Reading an arginine-rich site: worked trials on a minibinder

The residue to notice first at this site is an arginine on one of the target's helices, with more arginines close by. They make the surface strongly positive, and the starting binder meets it with acids. The target is a nuclear transport factor 2 family protein from Actinomycetes, and the sequence shown may be only one domain of it. Every structure and every binding effect below is computed; none has been measured.

Target sequence: MTETRTPPPATRTPATPEQFVSVQHFLNRQMQLLDDGRAADWAATFTEDGVFAQDTRPEGRRGRAVLAERMQHHAGVLAARGLTRRHWIGMLSVERSEDGEDQGQVRARYYAIVVDTPADGEAALHLSTVCDDVLVPDGDGWLVAHRYIHHDNHRP

Starting binder, 66 residues: PLSRKERALADPAFMEEVRNLIREGRANGGSFKEMLDEVWDYSFPFNLTWDEAREVLEEVIAEMEQ

Computed backbone of the complex, before any changes:
């Protein structure tokens, strides 16, 4: 086998229906924490060393303390501008990892659109994105180990 | 229609915050990279890329040195 060929696609085993519903509930509640400005609670939905990354900056941010602090800052910026921001997610797919003995880690891919509404203005579509998450089990729920966000309006 | 960078440059509150970040960075011995990271975060309402935030920071520094 030569190593010059494109590597095979990532794991493609769909999650069980129970895992899918559980992930959907988790992500929905996580976005509500974010939209409500509950930065510490939102950061606690990541693993202790969880990574939040995106295509609009070269390096992701790592760790609950950093994530909470940056999200608190963003919530303050929105409040100062009188903007209500809501994250709407959909088109969720959840796939199980087939690697190693780690049973229950899943990969989630979903669309996230962001709507901003000024206090006395019209709601406006702000962002259209695709998110790729690595999720690990935490009791009956989940934690985000890694999130990567691709913004549709980003061109290098 | 204006690009996201043009909208940010046209926003007085954002531009004043960029100037404040530069003044604070100079007063506290902050690096260019630290200032850039803060400008990028403050550009949150416009969602600037890293390169766009760097351009804004460079342009405002140049303006302030005239």
């Amino acid at each position: 086998m030569t190593e010059t060929r494109t590597p095979p696609p990532a794991t493609r085993t769909p999650a069980t229906p129970e895992q899918f519903v559980s992930v959907q509930h988790f992500l929905n509640r996580q976005m509500q924490l974010l939209d409500d400005g509950r930065a510490a609670d939102w950061a606690a939905t990541f693993t202790e060393d969880g990574v939040f990354a995106q295509d609009t900056r070269p390096e992701g941010r790592r760790g609950r303390a950093v994530l909470a602090e940056r999200m608190q800052h963003h919530a303050g910026v929105l409040a100062a501008r009188g903007l209500t921001r809501r994250h709407w997610i959909g088109m969720l797919s959840v796939e199980r990892s087939e690697d190693g003995e780690d049973q229950g880690q899943v990969r989630a891919r979903y669309y996230a659109i962001v709507v901003d509404t000024p206090a006395d203005g019209e709601a406006a579509l702000h962002l259209s994105t695709v998110c790729d998450d690595v999720l690990v089990p935490d009791g009956d729920g989940w934690l985000v180990a890694h999130r990567y966000i691709h913004h549709d309006n980003h061109r290098p | 229609p204006l690009s996201r960078k043009e909208r940010a440059l046209a926003d007085p509150a954002f531009m004043e915050e960029v100037r404040n970040l530069i003044r604070e960075g100079r007063a506290n011995g902050g690096s260019f990279k630290e200032m850039l990271d803060e400008v990028w975060d403050y550009s949150f309402p416009f969602n600037l890329t890293w390169d766009e935030a760097r351009e804004v920071l460079e342009e405002v520094i140049a303006e302030m040195e005239q």

That first arginine is the target's R70. In the starting design, binder D41 on helix 3 forms salt bridges with R70 and R61 and an H-bond to H74. Binder D37, on the same helix, pairs with R57 and R61, while D11, in a loop, pairs with R81. Helix 3 also carries aromatics: W40 packs on Q54 and R57, and F44 on H74, L78 and R85. In the loop that follows, N47 lies on L127 and T49 on H154.

Each trial edits the incumbent, the best design so far. A variant replaces the incumbent only if it is predicted to bind better.

Trial 1 makes one edit on helix 3, D37K. Should I prioritize D37K when choosing which binders to make?

Result: No, deprioritize it; predicted binding falls sharply. D37 forms salt bridges with the target's R57 and R61. With K37 the model finds no bound arrangement it trusts. The likely reason is charge: lysine is positive and would repel the arginines that aspartate attracts.

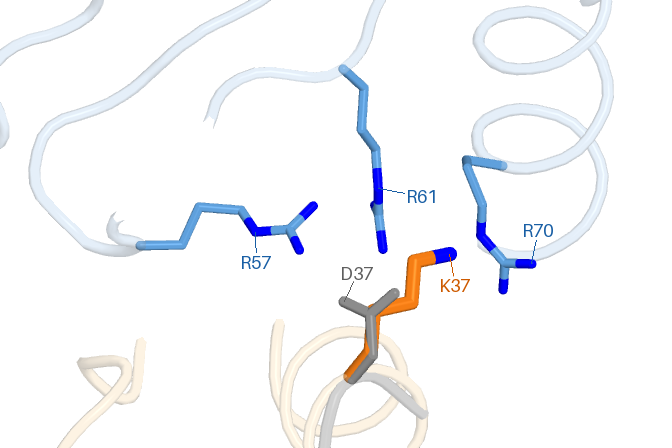
D37K laid onto the earlier design's pose, with the old side chain gray, the new one orange and the target's R57, R61 and R70 blue. Each close-up shows one of several predicted models, with close polar atoms joined by dashes; the text counts only contacts that most of the models share.

Trial 2 pairs W40Y on helix 3 with N47F in the loop after it. Describe the binding consequence of the W40Y/N47F variant.

Result: Decline, and a large one by prediction. W40 packs on Q54 and R57 and H-bonds to the backbone of T56; N47 packs on L127. No dependable pose emerges for the variant. Tyrosine is smaller than tryptophan and may cover less of the target, but the two edits came together and neither can be blamed alone.

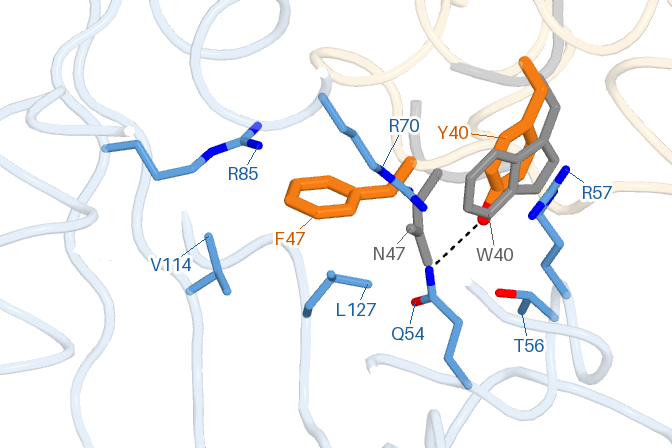
W40Y and N47F beside the target's Q54, T56, R57 and L127.

Trial 3 combines F14I on helix 2, K33R on helix 3 and N47Y in the loop. Judge the F14I/K33R/N47Y variant: does binding to the target drop?

Result: Yes, it is predicted to drop, and by a lot. F14 only grazes R81 and K33 only grazes E59, whereas N47 packs on L127. The modelled complex is too uncertain to read new contacts from. K33R keeps its positive charge, so the bulkier N47Y looks a likelier source of trouble, though the trial cannot separate them.

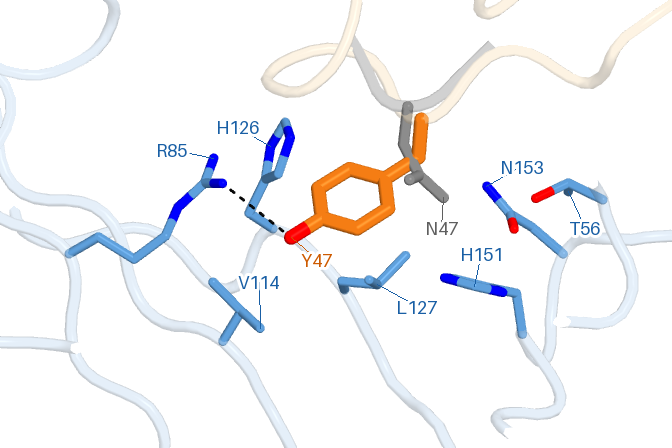
N47Y beside the target's T56, L127, H151 and N153.

Trial 4 changes one loop residue, T49L. Is binding lost with T49L?

Result: Yes, predicted binding declines steeply. T49 packs on the target's H154. Once leucine replaces it, the prediction no longer settles on a credible complex. Leucine is larger and wholly nonpolar, which probably suits this polar spot poorly.

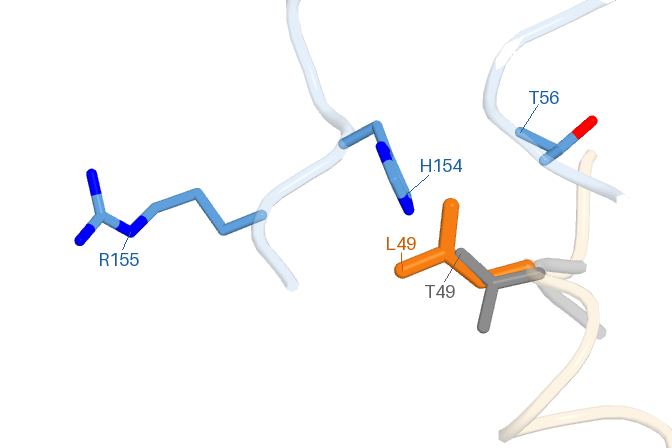
T49L laid onto the earlier design's pose, near the target's T56, H154 and R155.

Trial 5 returns to the neighboring loop position with N47H alone. Should I prioritize N47H when choosing which binders to make?

Result: No, deprioritize it; predicted binding falls. Yet H47 keeps the packing on L127 and adds both packing on H151 and an H-bond to it. The contacts do not explain the loss, a reminder that more contacts need not mean better predicted binding.

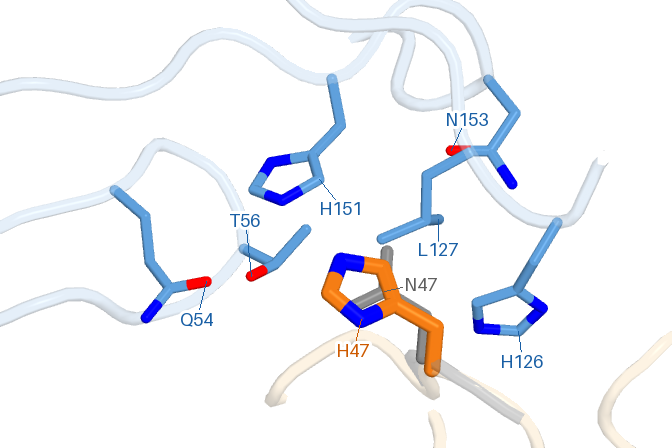
N47H beside the target's L127, H151 and N153.

Trial 6 tests T49G, again a single edit in the loop. Describe the binding consequence of the T49G variant.

Result: None, or close to it, in the prediction. G49 has only slight contact with T56 and H154, where T49 packed on H154. Elsewhere, binder R4 now packs on H154 and H-bonds to it, and K33 forms a salt bridge with E59. These gains may offset the missing side chain. The incumbent stays.

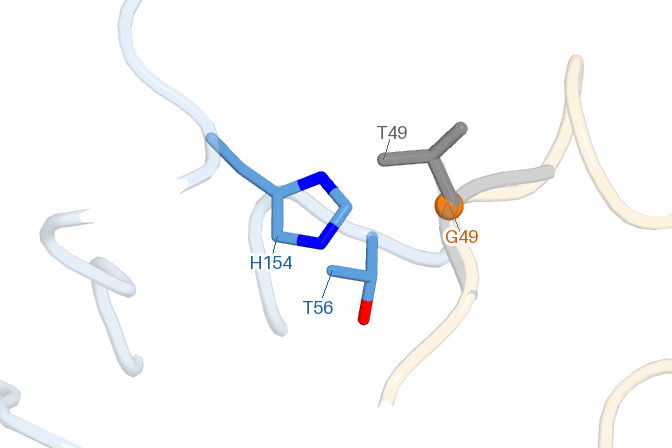
T49G beside the target's T56 and H154.

Trial 7 joins F14E on helix 2 with F44G and P45D on helix 3. Judge the F14E/F44G/P45D variant: does binding to the target drop?

Result: Yes, a large drop is predicted. F44 packs on H74, L78 and R85, P45 packs on V77 and R81, and F14 makes slight contact with R81. The variant yields no reliable interface. Glycine has no side chain to replace the F44 packing, which probably hurts, but the shares of the three edits stay unknown.

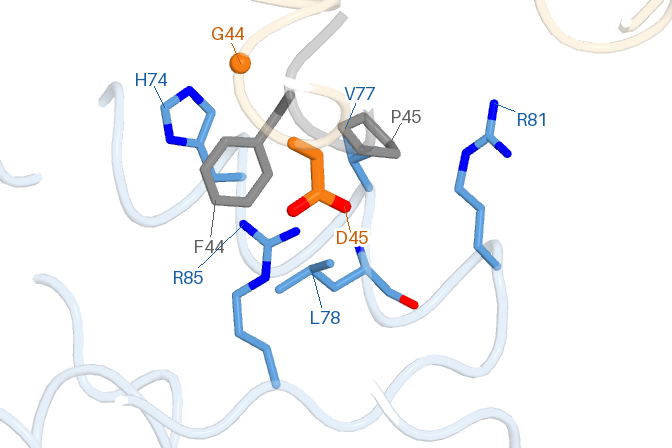
F44G and P45D laid onto the earlier design's pose, near the target's H74, V77, L78, R81 and R85.

Trial 8 combines R4E on helix 1, D11E in a loop and F46L on helix 3. Is binding lost with R4E/D11E/F46L?

Result: Yes, predicted binding declines heavily. R4 H-bonds to the backbone of N153, D11 forms a salt bridge with R81, and F46 packs on R81. None of these can be traced in the variant, whose pose is not trustworthy. D11E keeps its charge while R4E reverses one, so R4E may matter more; the trial does not isolate it.

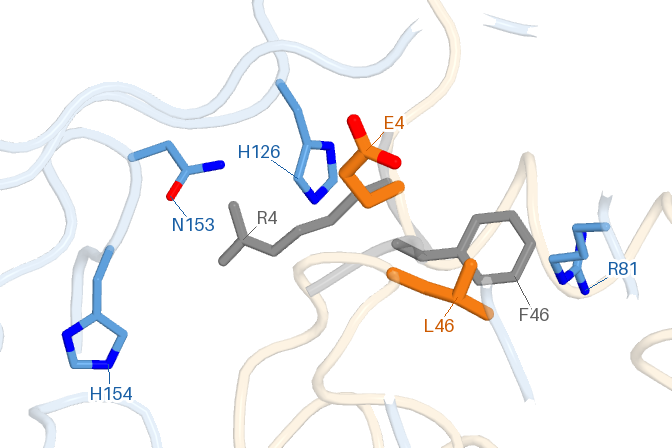
R4E and F46L laid onto the earlier design's pose, near the target's R81, H126, N153 and H154.

Trial 9 makes two edits on helix 3, D41E and F46H. Should I prioritize D41E/F46H when choosing which binders to make?

Result: No, deprioritize it; predicted binding falls a long way. D41 holds R61 and R70 by salt bridges and H74 by an H-bond, while F46 packs on R81. The model is unsure how the variant would sit. Glutamate keeps the negative charge but is longer, so it may fit less well; F46H could equally be at fault.

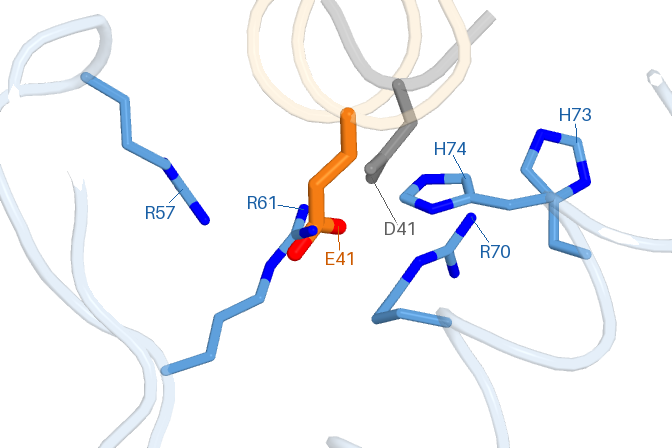
D41E laid onto the earlier design's pose, near the target's R61, R70, H73 and H74.

Trial 10 makes one edit on helix 2, L21V. Describe the binding consequence of the L21V variant.

Result: Improvement, by prediction. Neither L21 nor V21 has a steady contact with the target, so direct contacts cannot explain the gain. An effect within the binder itself is possible but not shown. L21V is carried forward in the new incumbent.

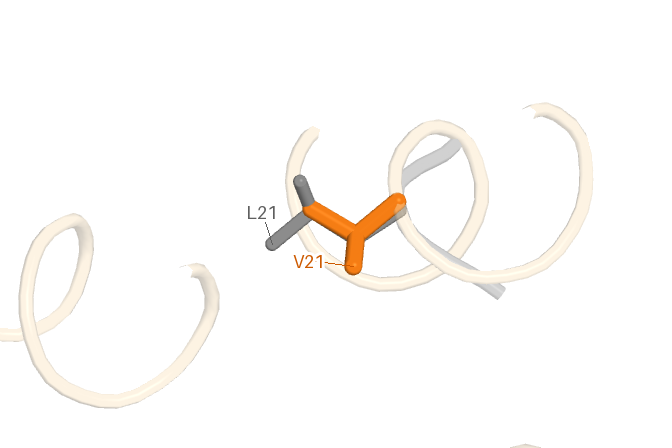
L21V on helix 2, where no target residue is close enough to be drawn.

Trial 11 adds F14D on helix 2 and D41L on helix 3. Judge the F14D/D41L variant: does binding to the target drop?

Result: Yes, it is predicted to drop severely. In the incumbent, D41 pairs with R61 and R70, packs on H73 and H74 and H-bonds to H74; F14 is barely in contact with R81. The variant's placement on the target is unresolved. Leucine has no charge, so it cannot form those salt bridges, a probable cost even though F14D changed too.

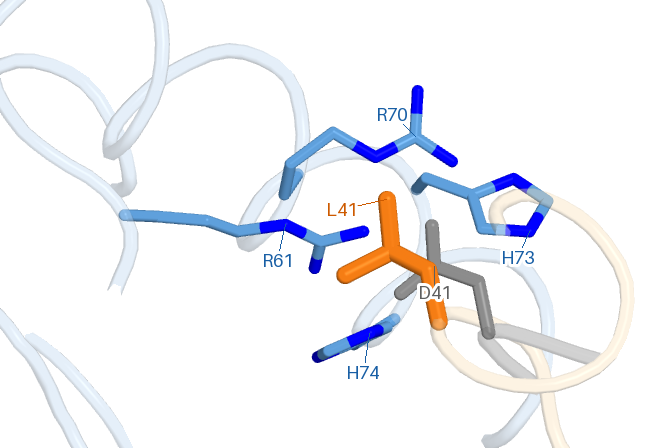
D41L laid onto the earlier design's pose, near the target's R61, R70, H73 and H74.

Trial 12 pairs D41E with P45W, both on helix 3. Is binding lost with D41E/P45W?

Result: Yes, predicted binding declines greatly, although this time a pose can be read. E41 keeps the salt bridges with R61 and R70 and the H-bond to H74, but loses the packing on H73 and H74. W45 stays on R81 and trades V77 for L83. W40 even gains an H-bond to the backbone of T56. Tryptophan's bulk may be unwelcome at position 45, but the contacts do not settle it.

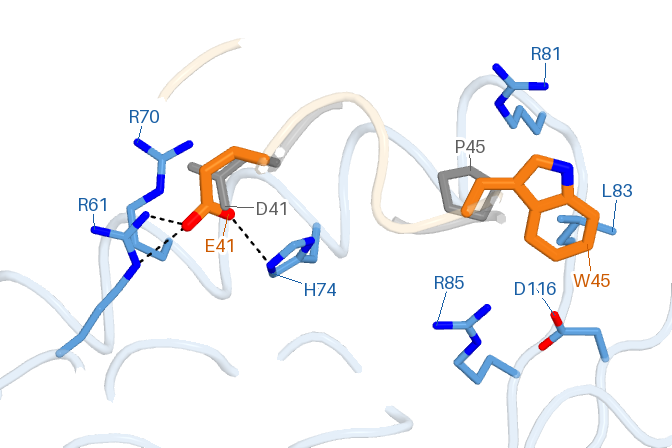
D41E and P45W beside the target's R61, R70, H74, R81 and L83.

Trial 13 joins W40F on helix 3 with T49H in the loop. Should I prioritize W40F/T49H when choosing which binders to make?

Result: No particular reason; predicted binding is about unchanged. F40 keeps R57 but loses Q54. H49 packs on T56, N153 and H154 and H-bonds to N153, while R4 loses its H-bond to that residue's backbone. K33 gains a salt bridge with E59, and D41 packs on R70. Gains and losses may roughly cancel. The incumbent remains.

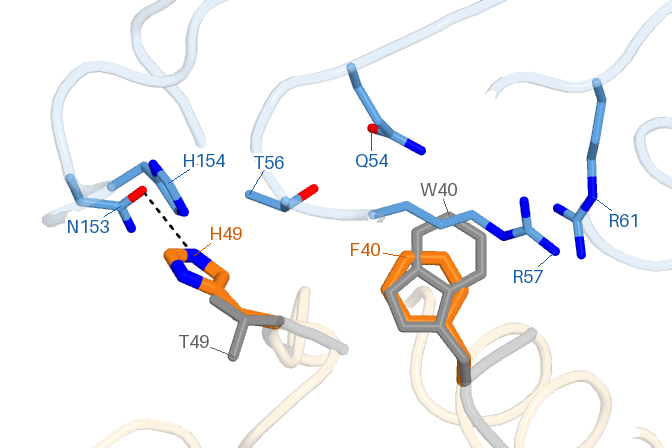
W40F and T49H beside the target's Q54, T56, R57, N153 and H154.

Trial 14 combines E38F and P45V on helix 3 with T49D in the loop. Describe the binding consequence of the E38F/P45V/T49D variant.

Result: Improvement, again by prediction. F38 packs on R70 where E38 formed a salt bridge with it. V45 keeps R81 but loses V77, and D49 packs on T56 as well as H154. W40 gains packing on T56 and an H-bond to its backbone, and K33 pairs with E59. D41 loses its packing on H73, and Y42 its packing on V77. The fuller contact around T56 may help, but no single edit earns the credit. All three are carried forward.

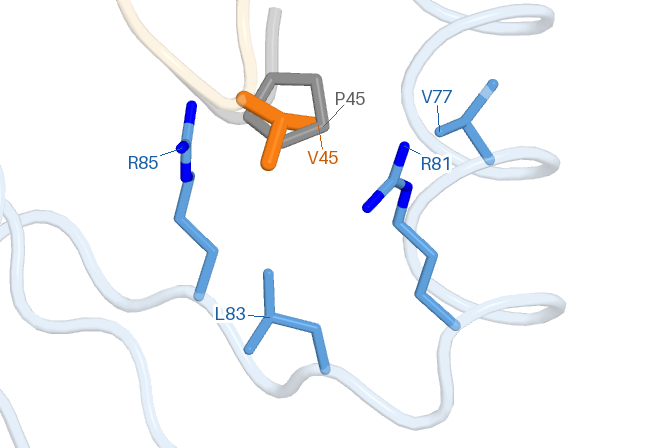
P45V beside the target's V77, R81, L83 and R85.

Trial 15 makes V21I on helix 2 with F38E and W40F on helix 3. Judge the V21I/F38E/W40F variant: does binding to the target drop?

Result: Yes, it is predicted to drop. E38 restores the salt bridge with R70 in place of F38's packing, and Y42 regains V77. F40 still packs on T56 and R57 but loses Q54 and the H-bond to the backbone of T56. Phenylalanine's side chain cannot make that H-bond, a plausible part of the loss. Residue 21 still lacks steady target contact, and the three effects remain mixed.

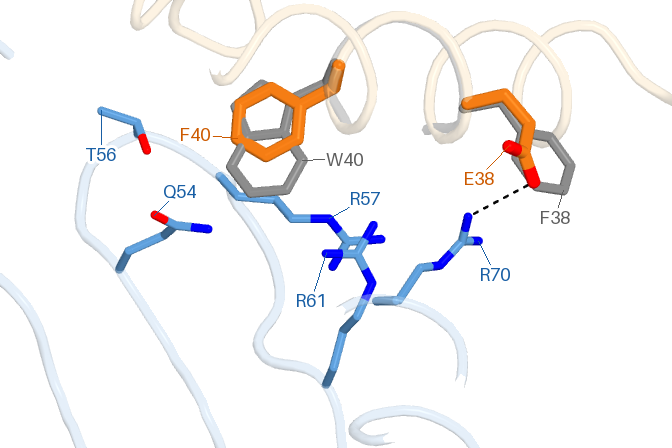
F38E and W40F beside the target's Q54, T56, R57, R61 and R70.

Trial 16 makes Y42V and F46Y, both on helix 3. Is binding lost with Y42V/F46Y?

Result: No, it's gained, according to the prediction. V42 has only slight contact with R70 and H73, where Y42 packed on H73. Y46, like F46, merely grazes R81 and H126. W40 loses its packing on T56, while E17 on helix 2 gains an H-bond to H73. That new bond may contribute, but the contacts do not clearly account for the gain. Both edits are kept.

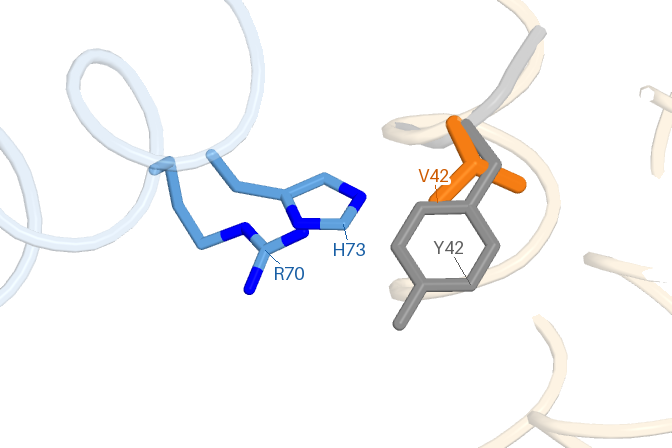
Y42V beside the target's R70 and H73.

The best design overall is the one from trial 16, predicted to bind far better than the start. It carries L21V, E38F, Y42V, P45V, F46Y and T49D: PLSRKERALADPAFMEEVRNVIREGRANGGSFKEMLDFVWDVSFVYNLDWDEAREVLEEVIAEMEQ

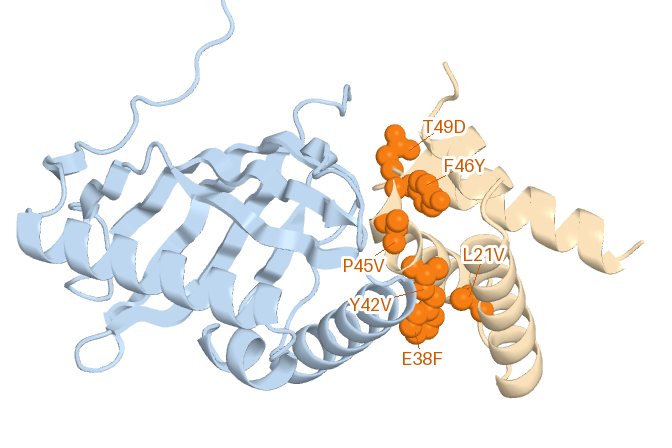
The whole final complex, with the target pale blue, the binder pale orange and the side chains that differ from the start shown as orange spheres.

What does this target want from a binder? The predictions favor acids facing its arginines: D37 for R57 and R61, D41 for R61 and R70, and D11 for R81. Reversing the charge at 37 is heavily penalized on its own. At 41, both leucine and the longer glutamate appear only in poor variants, always beside another edit, so aspartate is the safer choice. Position 38 is different: phenylalanine packing on R70 appears in the better designs, though never tested alone.

Keep a large aromatic at 40, preferably tryptophan, which reaches Q54, R57 and the backbone of T56; phenylalanine was neutral in one combination and worse in another. Keep F44 for its packing on H74, V77, L78 and R85, since its only replacement, glycine, came in a failed trio. At 45, small, nonpolar valine sits in the best design, while tryptophan and aspartate fared badly in company.

In the loop, keep N47 on L127: histidine alone is worse, and phenylalanine and tyrosine fail in combinations. At 49, avoid leucine; glycine is tolerated, and aspartate belongs to the best design. Finally, valine at 21 helps without touching the target, so contacts alone are an incomplete guide.